# A nanobody against a bacterial toxin, residue by residue

The target is a bacterial toxin: MAFYWNEDKNKQLKNQRAISFERIVVAIEEGHLIDVFENPNKEKYQNQLIMIVDIDGYAVCVPCVKEDNGDYFLKTLFPSRKYTKVYDLGGNK

The starting nanobody is: EVQLVESGGRLVRTGGSLRLSCAASGFTVSDYNMGWFRQAPGKEREVVAAIAAGTDITWHADFVKGRFTISRDNAKNTVYLQMNSLKPEDTAVYYCAATRPGRGIHGGRYPYWGQGTQVTVSS

Modelled complex:
Amino acid sequence: MAFYWNEDKNKQLKNQRAISFERIVVAIEEGHLIDVFENPNKEKYQNQLIMIVDIDGYAVCVPCVKEDNGDYFLKTLFPSRKYTKVYDLGGNK
Amino acid sequence: EVQLVESGGRLVRTGGSLRLSCAASGFTVSDYNMGWFRQAPGKEREVVAAIAAGTDITWHADFVKGRFTISRDNAKNTVYLQMNSLKPEDTAVYYCAATRPGRGIHGGRYPYWGQGTQVTVSS
């Protein structure tokens, strides 16, 4: 199982949010994956998953697609105040 | 009716290996986050490993990382815990548990539990 992404998007995310896809992969390997679930909007985002990853006490949502070969394409990432509260992450720093 | 039945716990020597099985009925294991928990006498129950619903993505606690591996066989509706390099500190009752996706894979509450299987690791 491998994670991969569009590198132009990764550069954009580093510039806009100071978070890279590499940072996400390391966090998962270090045991900071909190949850994975199907995107609630299944009509528009069929087969899309949302990973919730703890980055420095904040929930970062990572929309991704599971490929037929068992790899995961990471589409984007964004921090979420909602999920930070849902998973009670802010108190763990 | 949801049922989880663990099996495979036994006495093993330090350094040994053991595979636990959790047979599920009344639901499809791939639709749920599945976890292994353990409880030693006089200690609180703790999460050991988990596998996320609908995926092959897993989580392992630091104290078992590199030694234990959770896996799922969807055809058998069964979850496994492969335990290698066992230590006396791994002695505990091991429980299989399930929760719905969106409830967390290791930090959330698991409402469905098996009866447990005893693992004892001797010197």

All structures and binding changes here reflect a computer model's view of each variant's interface, not measurements.

## CDR2 beside target L33 and Y72

Each round alters the template, the best design so far, and residues are numbered sequentially along each chain. Round 1 substitutes I to E at position 57 of the starting binder, where isoleucine rests against target L33 and Y72. Is the result a worse binder than the template?

Prediction: Yes, it binds far worse. The variant cannot be placed on the target with confidence. A charged carboxylate probably pays heavily for leaving water to sit among nonpolar side chains.

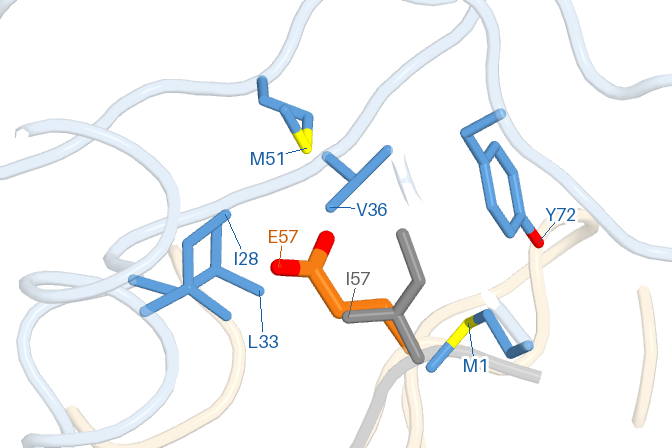
I to E at position 57, laid onto the template's pose, with the old side chain gray, the new one orange, and target M1, I28, L33, V36, M51 and Y72 blue. The close-ups each come from a single predicted structure, whose polar contacts are dashed; some don't hold up in repeat predictions, and the text doesn't count them.

## CDR3 and the target stretch from G31 to F37

Binder H106 hydrogen-bonds to the backbone of target L33. Does round 2, H to R at position 106, tend to improve or spoil binding?

Prediction: It tends to spoil it. Arginine bonds to the backbone of target G31 instead, and new packing appears elsewhere on target I34, V36 and F37. These gains apparently fail to replace the L33 bond, and the template stays.

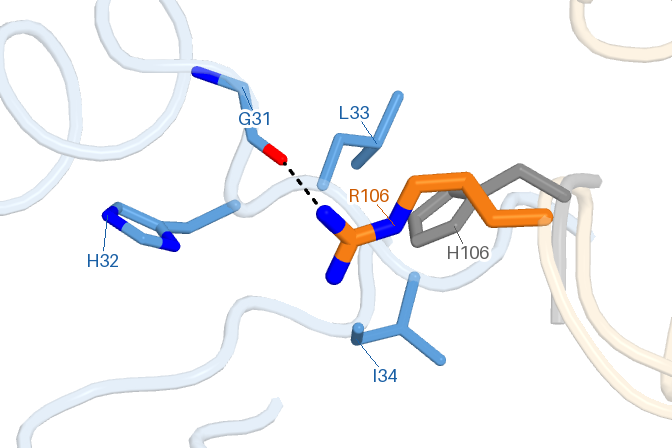
H to R at position 106, with target G31, H32, L33 and I34.

Round 3 combines P to S at position 101 with G to R at position 107. The proline only grazes target V36 and F37, and the glycine has no consistent partner. Tighter or looser binding?

Prediction: Tighter, and both substitutions enter the template. S101 remains peripheral, while R107 lies against target I34 and forms a salt bridge with target D54. Binder I57 and I105 gain packing, although G102 and R103 lose backbone hydrogen bonds to target D35. Arginine's long stem and charged tip plausibly suit a nonpolar residue beside an acid, but neither substitution is tested alone.

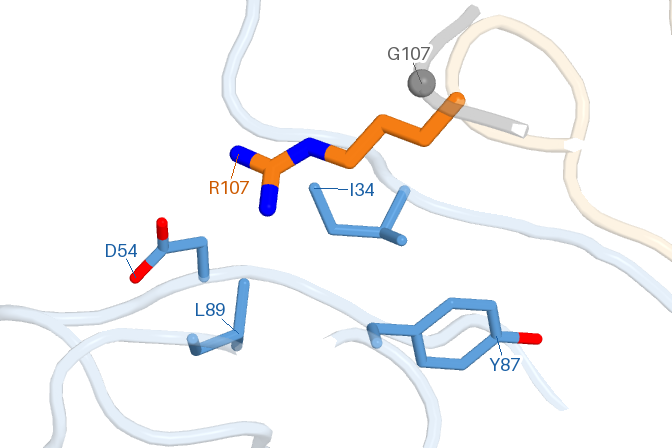
G to R at position 107, with target I34, D54, Y87 and L89.

Round 4 pairs G to M at position 104 with R to S at position 107. The glycine's backbone bonds to target D35, and the arginine engages target I34 and D54. True or false: this costs the binder some binding.

Prediction: True, much binding is lost, and no reliable complex emerges. Methionine may crowd a closely fitting loop, and serine cannot form a salt bridge, but their effects cannot be separated.

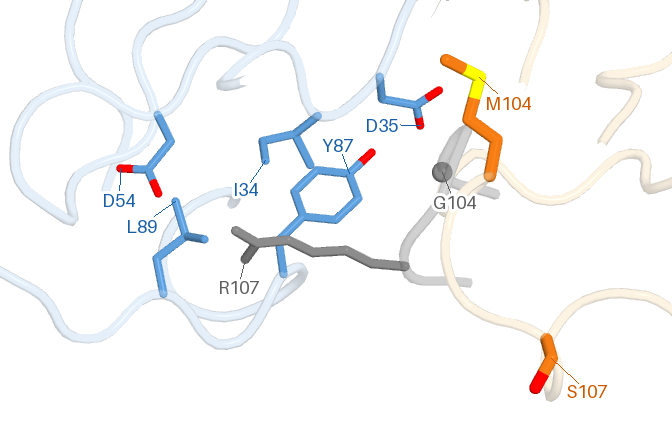
G to M at position 104 and R to S at position 107, laid onto the template's pose, with target I34, D35, D54, Y87 and L89.

Round 5 substitutes H to Y at position 106, where histidine still bonds to the backbone of target L33. Does this variant bind worse than the template?

Prediction: Yes, far worse. Tyrosine bonds to the backbone of target G31 and leans on target I34. Binder G102 and R103 recover their bonds to target D35, and binder T55 replaces I57 against target V36. Again, a larger side chain seems unable to make up for the L33 bond.

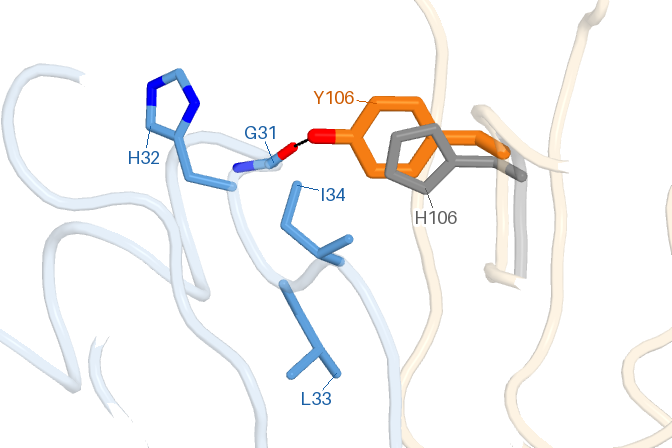
H to Y at position 106, with target G31, H32, L33 and I34.

Round 6 brings N to K at position 33, in CDR1, and R to W at position 107. The asparagine brushes target D35, while the arginine meets target I34 and D54. Would you expect the pair to improve or spoil binding?

Prediction: It spoils it badly, leaving no dependable placement. Tryptophan cannot pair with the charge of target D54, and lysine may fit poorly despite the nearby acid. Either could be responsible.

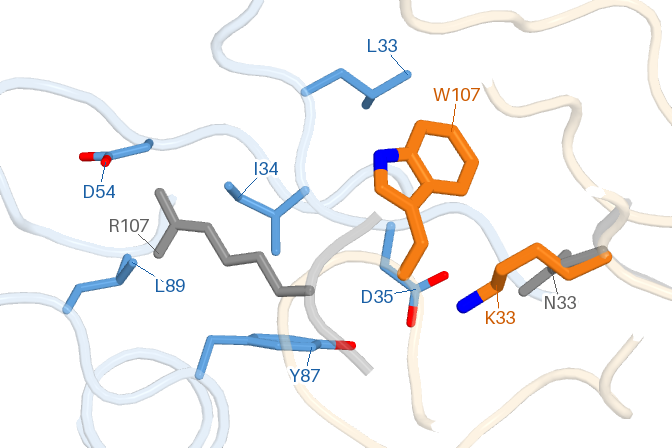
R to W at position 107 and N to K at position 33, laid onto the template's pose, with target L33, I34, D35, D54, Y87 and L89.

Round 7 repeats H to R at position 106, now next to binder R107. The histidine's partner remains the backbone of target L33. Tighter or looser?

Prediction: Much looser. R106 merely skims target G31, I34 and D54. Binder R107 loses its packing on target I34, and I105 its packing on target D35, although the G102 and R103 backbone bonds return. Beyond losing the L33 bond, the loop may be unsettled by adjacent positive charges.

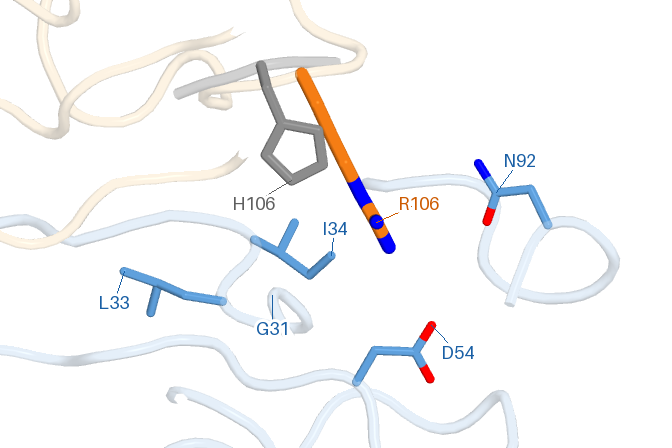
H to R at position 106, with target G31, L33, I34, D54 and N92.

## Around the target strand from I34 to E38

Round 8 substitutes G to F at position 54, in CDR2, where glycine hardly reaches target K66. True or false: the binder gives up some binding.

Prediction: False; it gains binding, and F54 joins the template. The ring settles against target F37, E38 and L49, probably burying surface that glycine leaves uncovered. Binder N33 now hydrogen-bonds to target D35, and binder T55 meets target V36 and Y72. Meanwhile, binder A52 and I57 leave target V36, and framework K65 loses its bond to target E29.

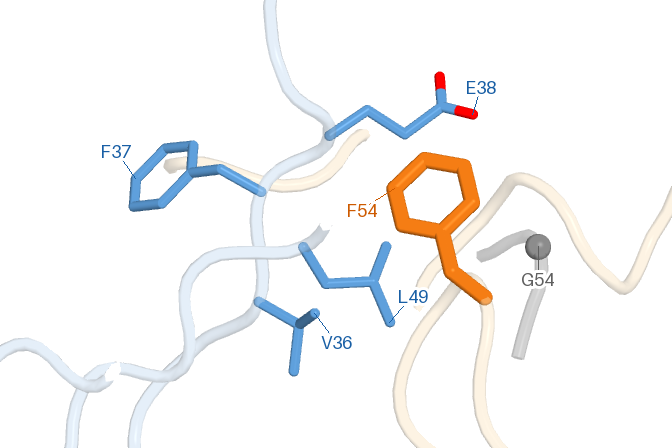
G to F at position 54, with target V36, F37, E38 and L49.

Round 9 adds just a methyl group: G to A at position 104, whose backbone bonds to target D35. Is this a worse binder than the template?

Prediction: Yes, far worse. Alanine touches target Y87, and binder S101 gains contact with target F37, so the contacts do not explain the loss. The loop may need a backbone shape or close approach that only glycine allows, which would also fit round 4.

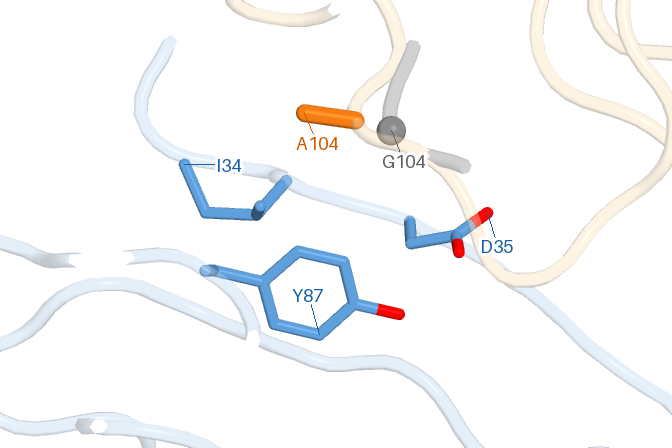
G to A at position 104, with target I34, D35 and Y87.

Round 10 applies H to R at position 106 to the current template, where histidine lightly contacts target G31, L33 and I34. Does the substitution tend to improve or spoil binding?

Prediction: It seems to do neither, and the template keeps histidine. Arginine finds no lasting partner, and binder R107 loses its salt bridge to target D54. A likely difference from earlier rounds is that this histidine has no L33 bond to lose.

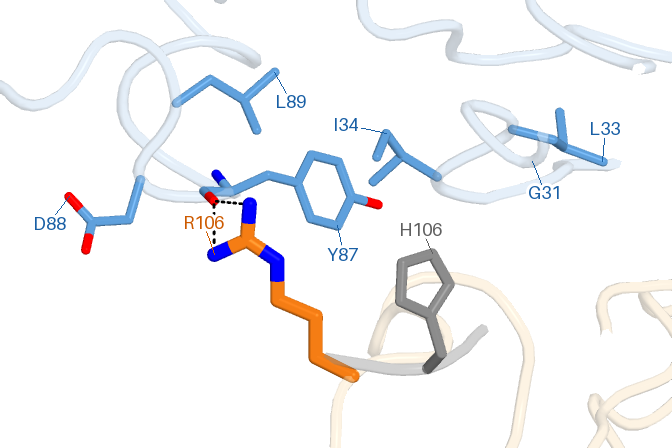
H to R at position 106, with target G31, L33, I34, Y87, D88 and L89.

Binder G108 makes no regular contact with the target. Is binding tighter or looser after round 11, G to F at position 108?

Prediction: Neither, really, so glycine stays. The ring reaches target Y87, but perhaps this contact is too exposed to add much.

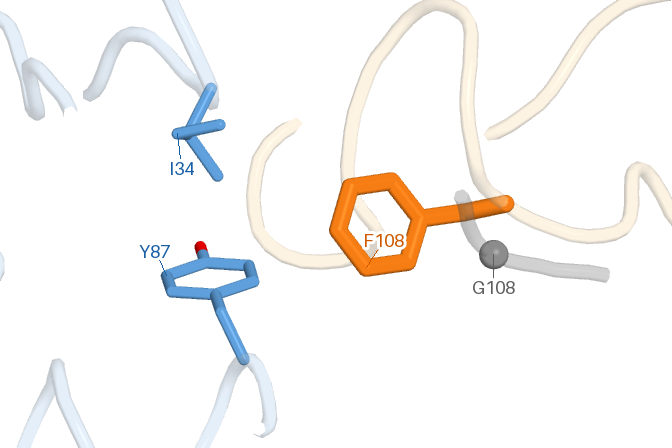
G to F at position 108, with target I34 and Y87.

Round 12 combines D to L at position 56 with H to Y at position 106. The aspartate grazes target M1 and Y72, and the histidine target G31, L33 and I34. True or false: these substitutions cost some binding.

Prediction: True, binding is lost. L56 makes a backbone hydrogen bond to target Y72, while Y106 rests on target G31 and bonds to its backbone. These contacts leave the decline unexplained. Round 5 makes tyrosine a suspect, but leucine may contribute.

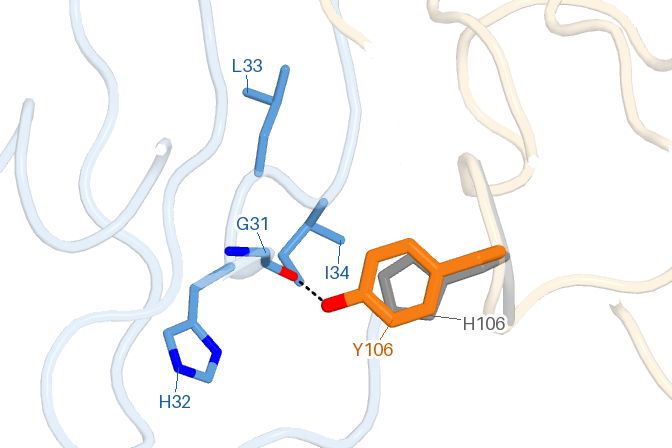
H to Y at position 106, with target G31, H32, L33 and I34.

Round 13 substitutes P to D at position 111, a CDR3 site with no persistent target contact. Does the variant bind worse than the template?

Prediction: No, it binds better, and D111 is carried forward. Aspartate has no stable target partner either, but binder S101 now packs against target F37. The effect is presumably indirect: removing proline's backbone constraint may let the loop settle differently.

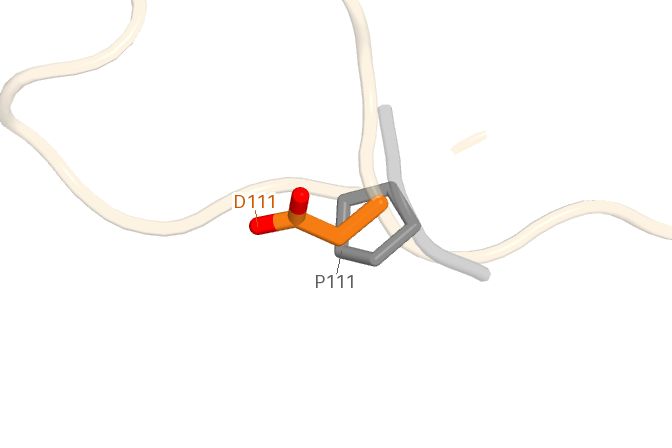
P to D at position 111, with no target residue close enough to draw.

## CDR2 and the nonpolar surface around target V36

Binder F54 now covers target V36, F37, E38 and L49. Can you tell whether round 14, F to L at position 54, improves or spoils binding?

Prediction: It tends to spoil it. Leucine retains only target F37 and L49. Hydrogen bonds from binder N33 and S101 to target D35 and V36 disappear, though binder H106 regains its bond to target L33. With glycine also trailing phenylalanine, this patch appears to reward a broad nonpolar surface.

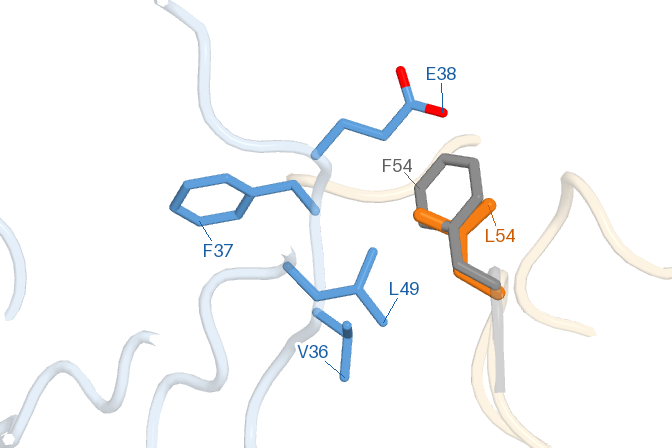
F to L at position 54, with target V36, F37, E38 and L49.

Round 15 substitutes T to Y at position 55, where threonine nestles against target V36 and Y72. Tighter or looser?

Prediction: Much looser. Tyrosine keeps target V36 and reaches L49 and K66, but leaves Y72. Binder F54 loses contact with target V36 and F37, and binder N33 its bond to target D35. The bulky ring probably displaces its neighbor.

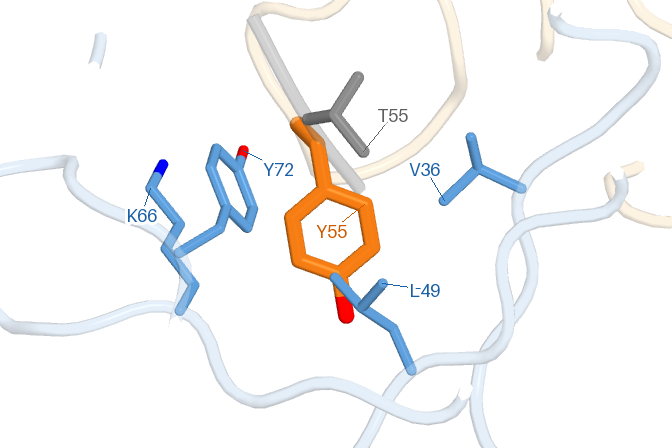
T to Y at position 55, with target V36, L49, K66 and Y72.

Round 16 substitutes I to T at position 57, where isoleucine now sits among target M1, I28, L33, M51 and Y72. True or false: this costs binding.

Prediction: True, and the loss is large. Threonine reaches only target M1 and L33, and binder F54 and S101 lose contacts with target V36. Like glutamate in round 1, it likely brings unwelcome polarity to a hydrophobic pocket, and it also fills less space than isoleucine.

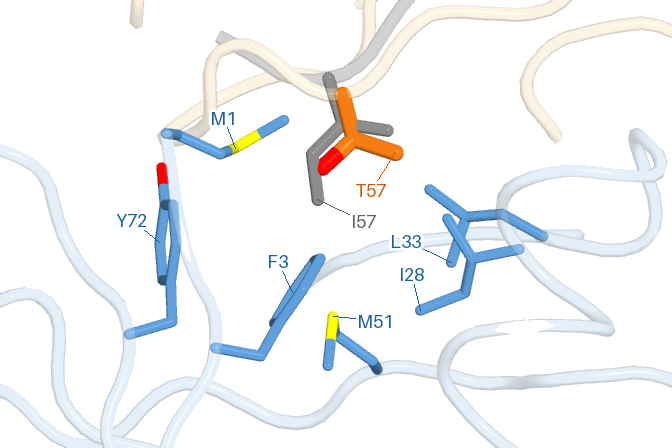
I to T at position 57, with target M1, F3, I28, L33, M51 and Y72.

## The whole interface

The best design is the template from round 13, carrying F54, S101, R107 and D111, and it is predicted to bind far better than the start.

Its sequence is: EVQLVESGGRLVRTGGSLRLSCAASGFTVSDYNMGWFRQAPGKEREVVAAIAAFTDITWHADFVKGRFTISRDNAKNTVYLQMNSLKPEDTAVYYCAATRSGRGIHRGRYDYWGQGTQVTVSS

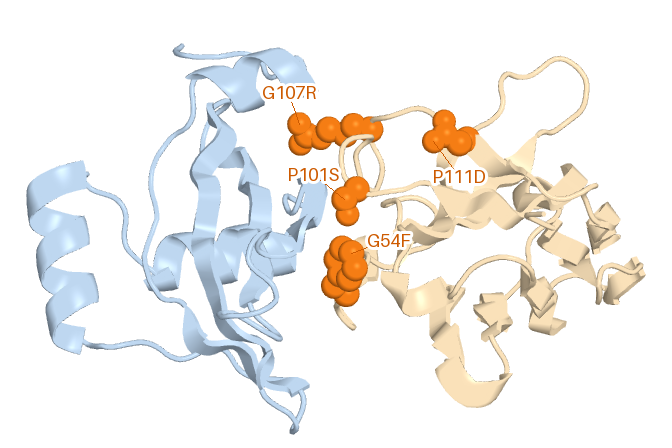
The whole final complex, with the target pale blue, the binder pale orange and side chains that differ from the start as orange spheres.

What does this target want from a binder? In CDR2, the predictions favor well-fitted packing: a broad aromatic ring at 54 over target V36, F37, E38 and L49, a compact threonine at 55, and a hydrophobic isoleucine at 57 in the pocket around target L33 and Y72.

In CDR3, they favor a loop lying close along the target strand, with glycine at 104. Binder residues 102 to 104 make backbone hydrogen bonds to target D35, which binder N33 also engages, and binder I105 pairs backbone to backbone with target I34. Histidine is the safest choice at 106. Serine at 101 and arginine at 107 are favored as a pair, facing target V36 and F37, and I34 and D54, respectively. Aspartate is preferred to proline at 111, apparently indirectly.

The predictions argue against polarity or charge at 57, a smaller side chain at 54, bulk at 55, even a methyl at 104, and arginine or tyrosine at 106, especially when histidine there bonds to target L33. Reaching target Y87 brings no predicted gain, so an added contact is not enough to make a better design.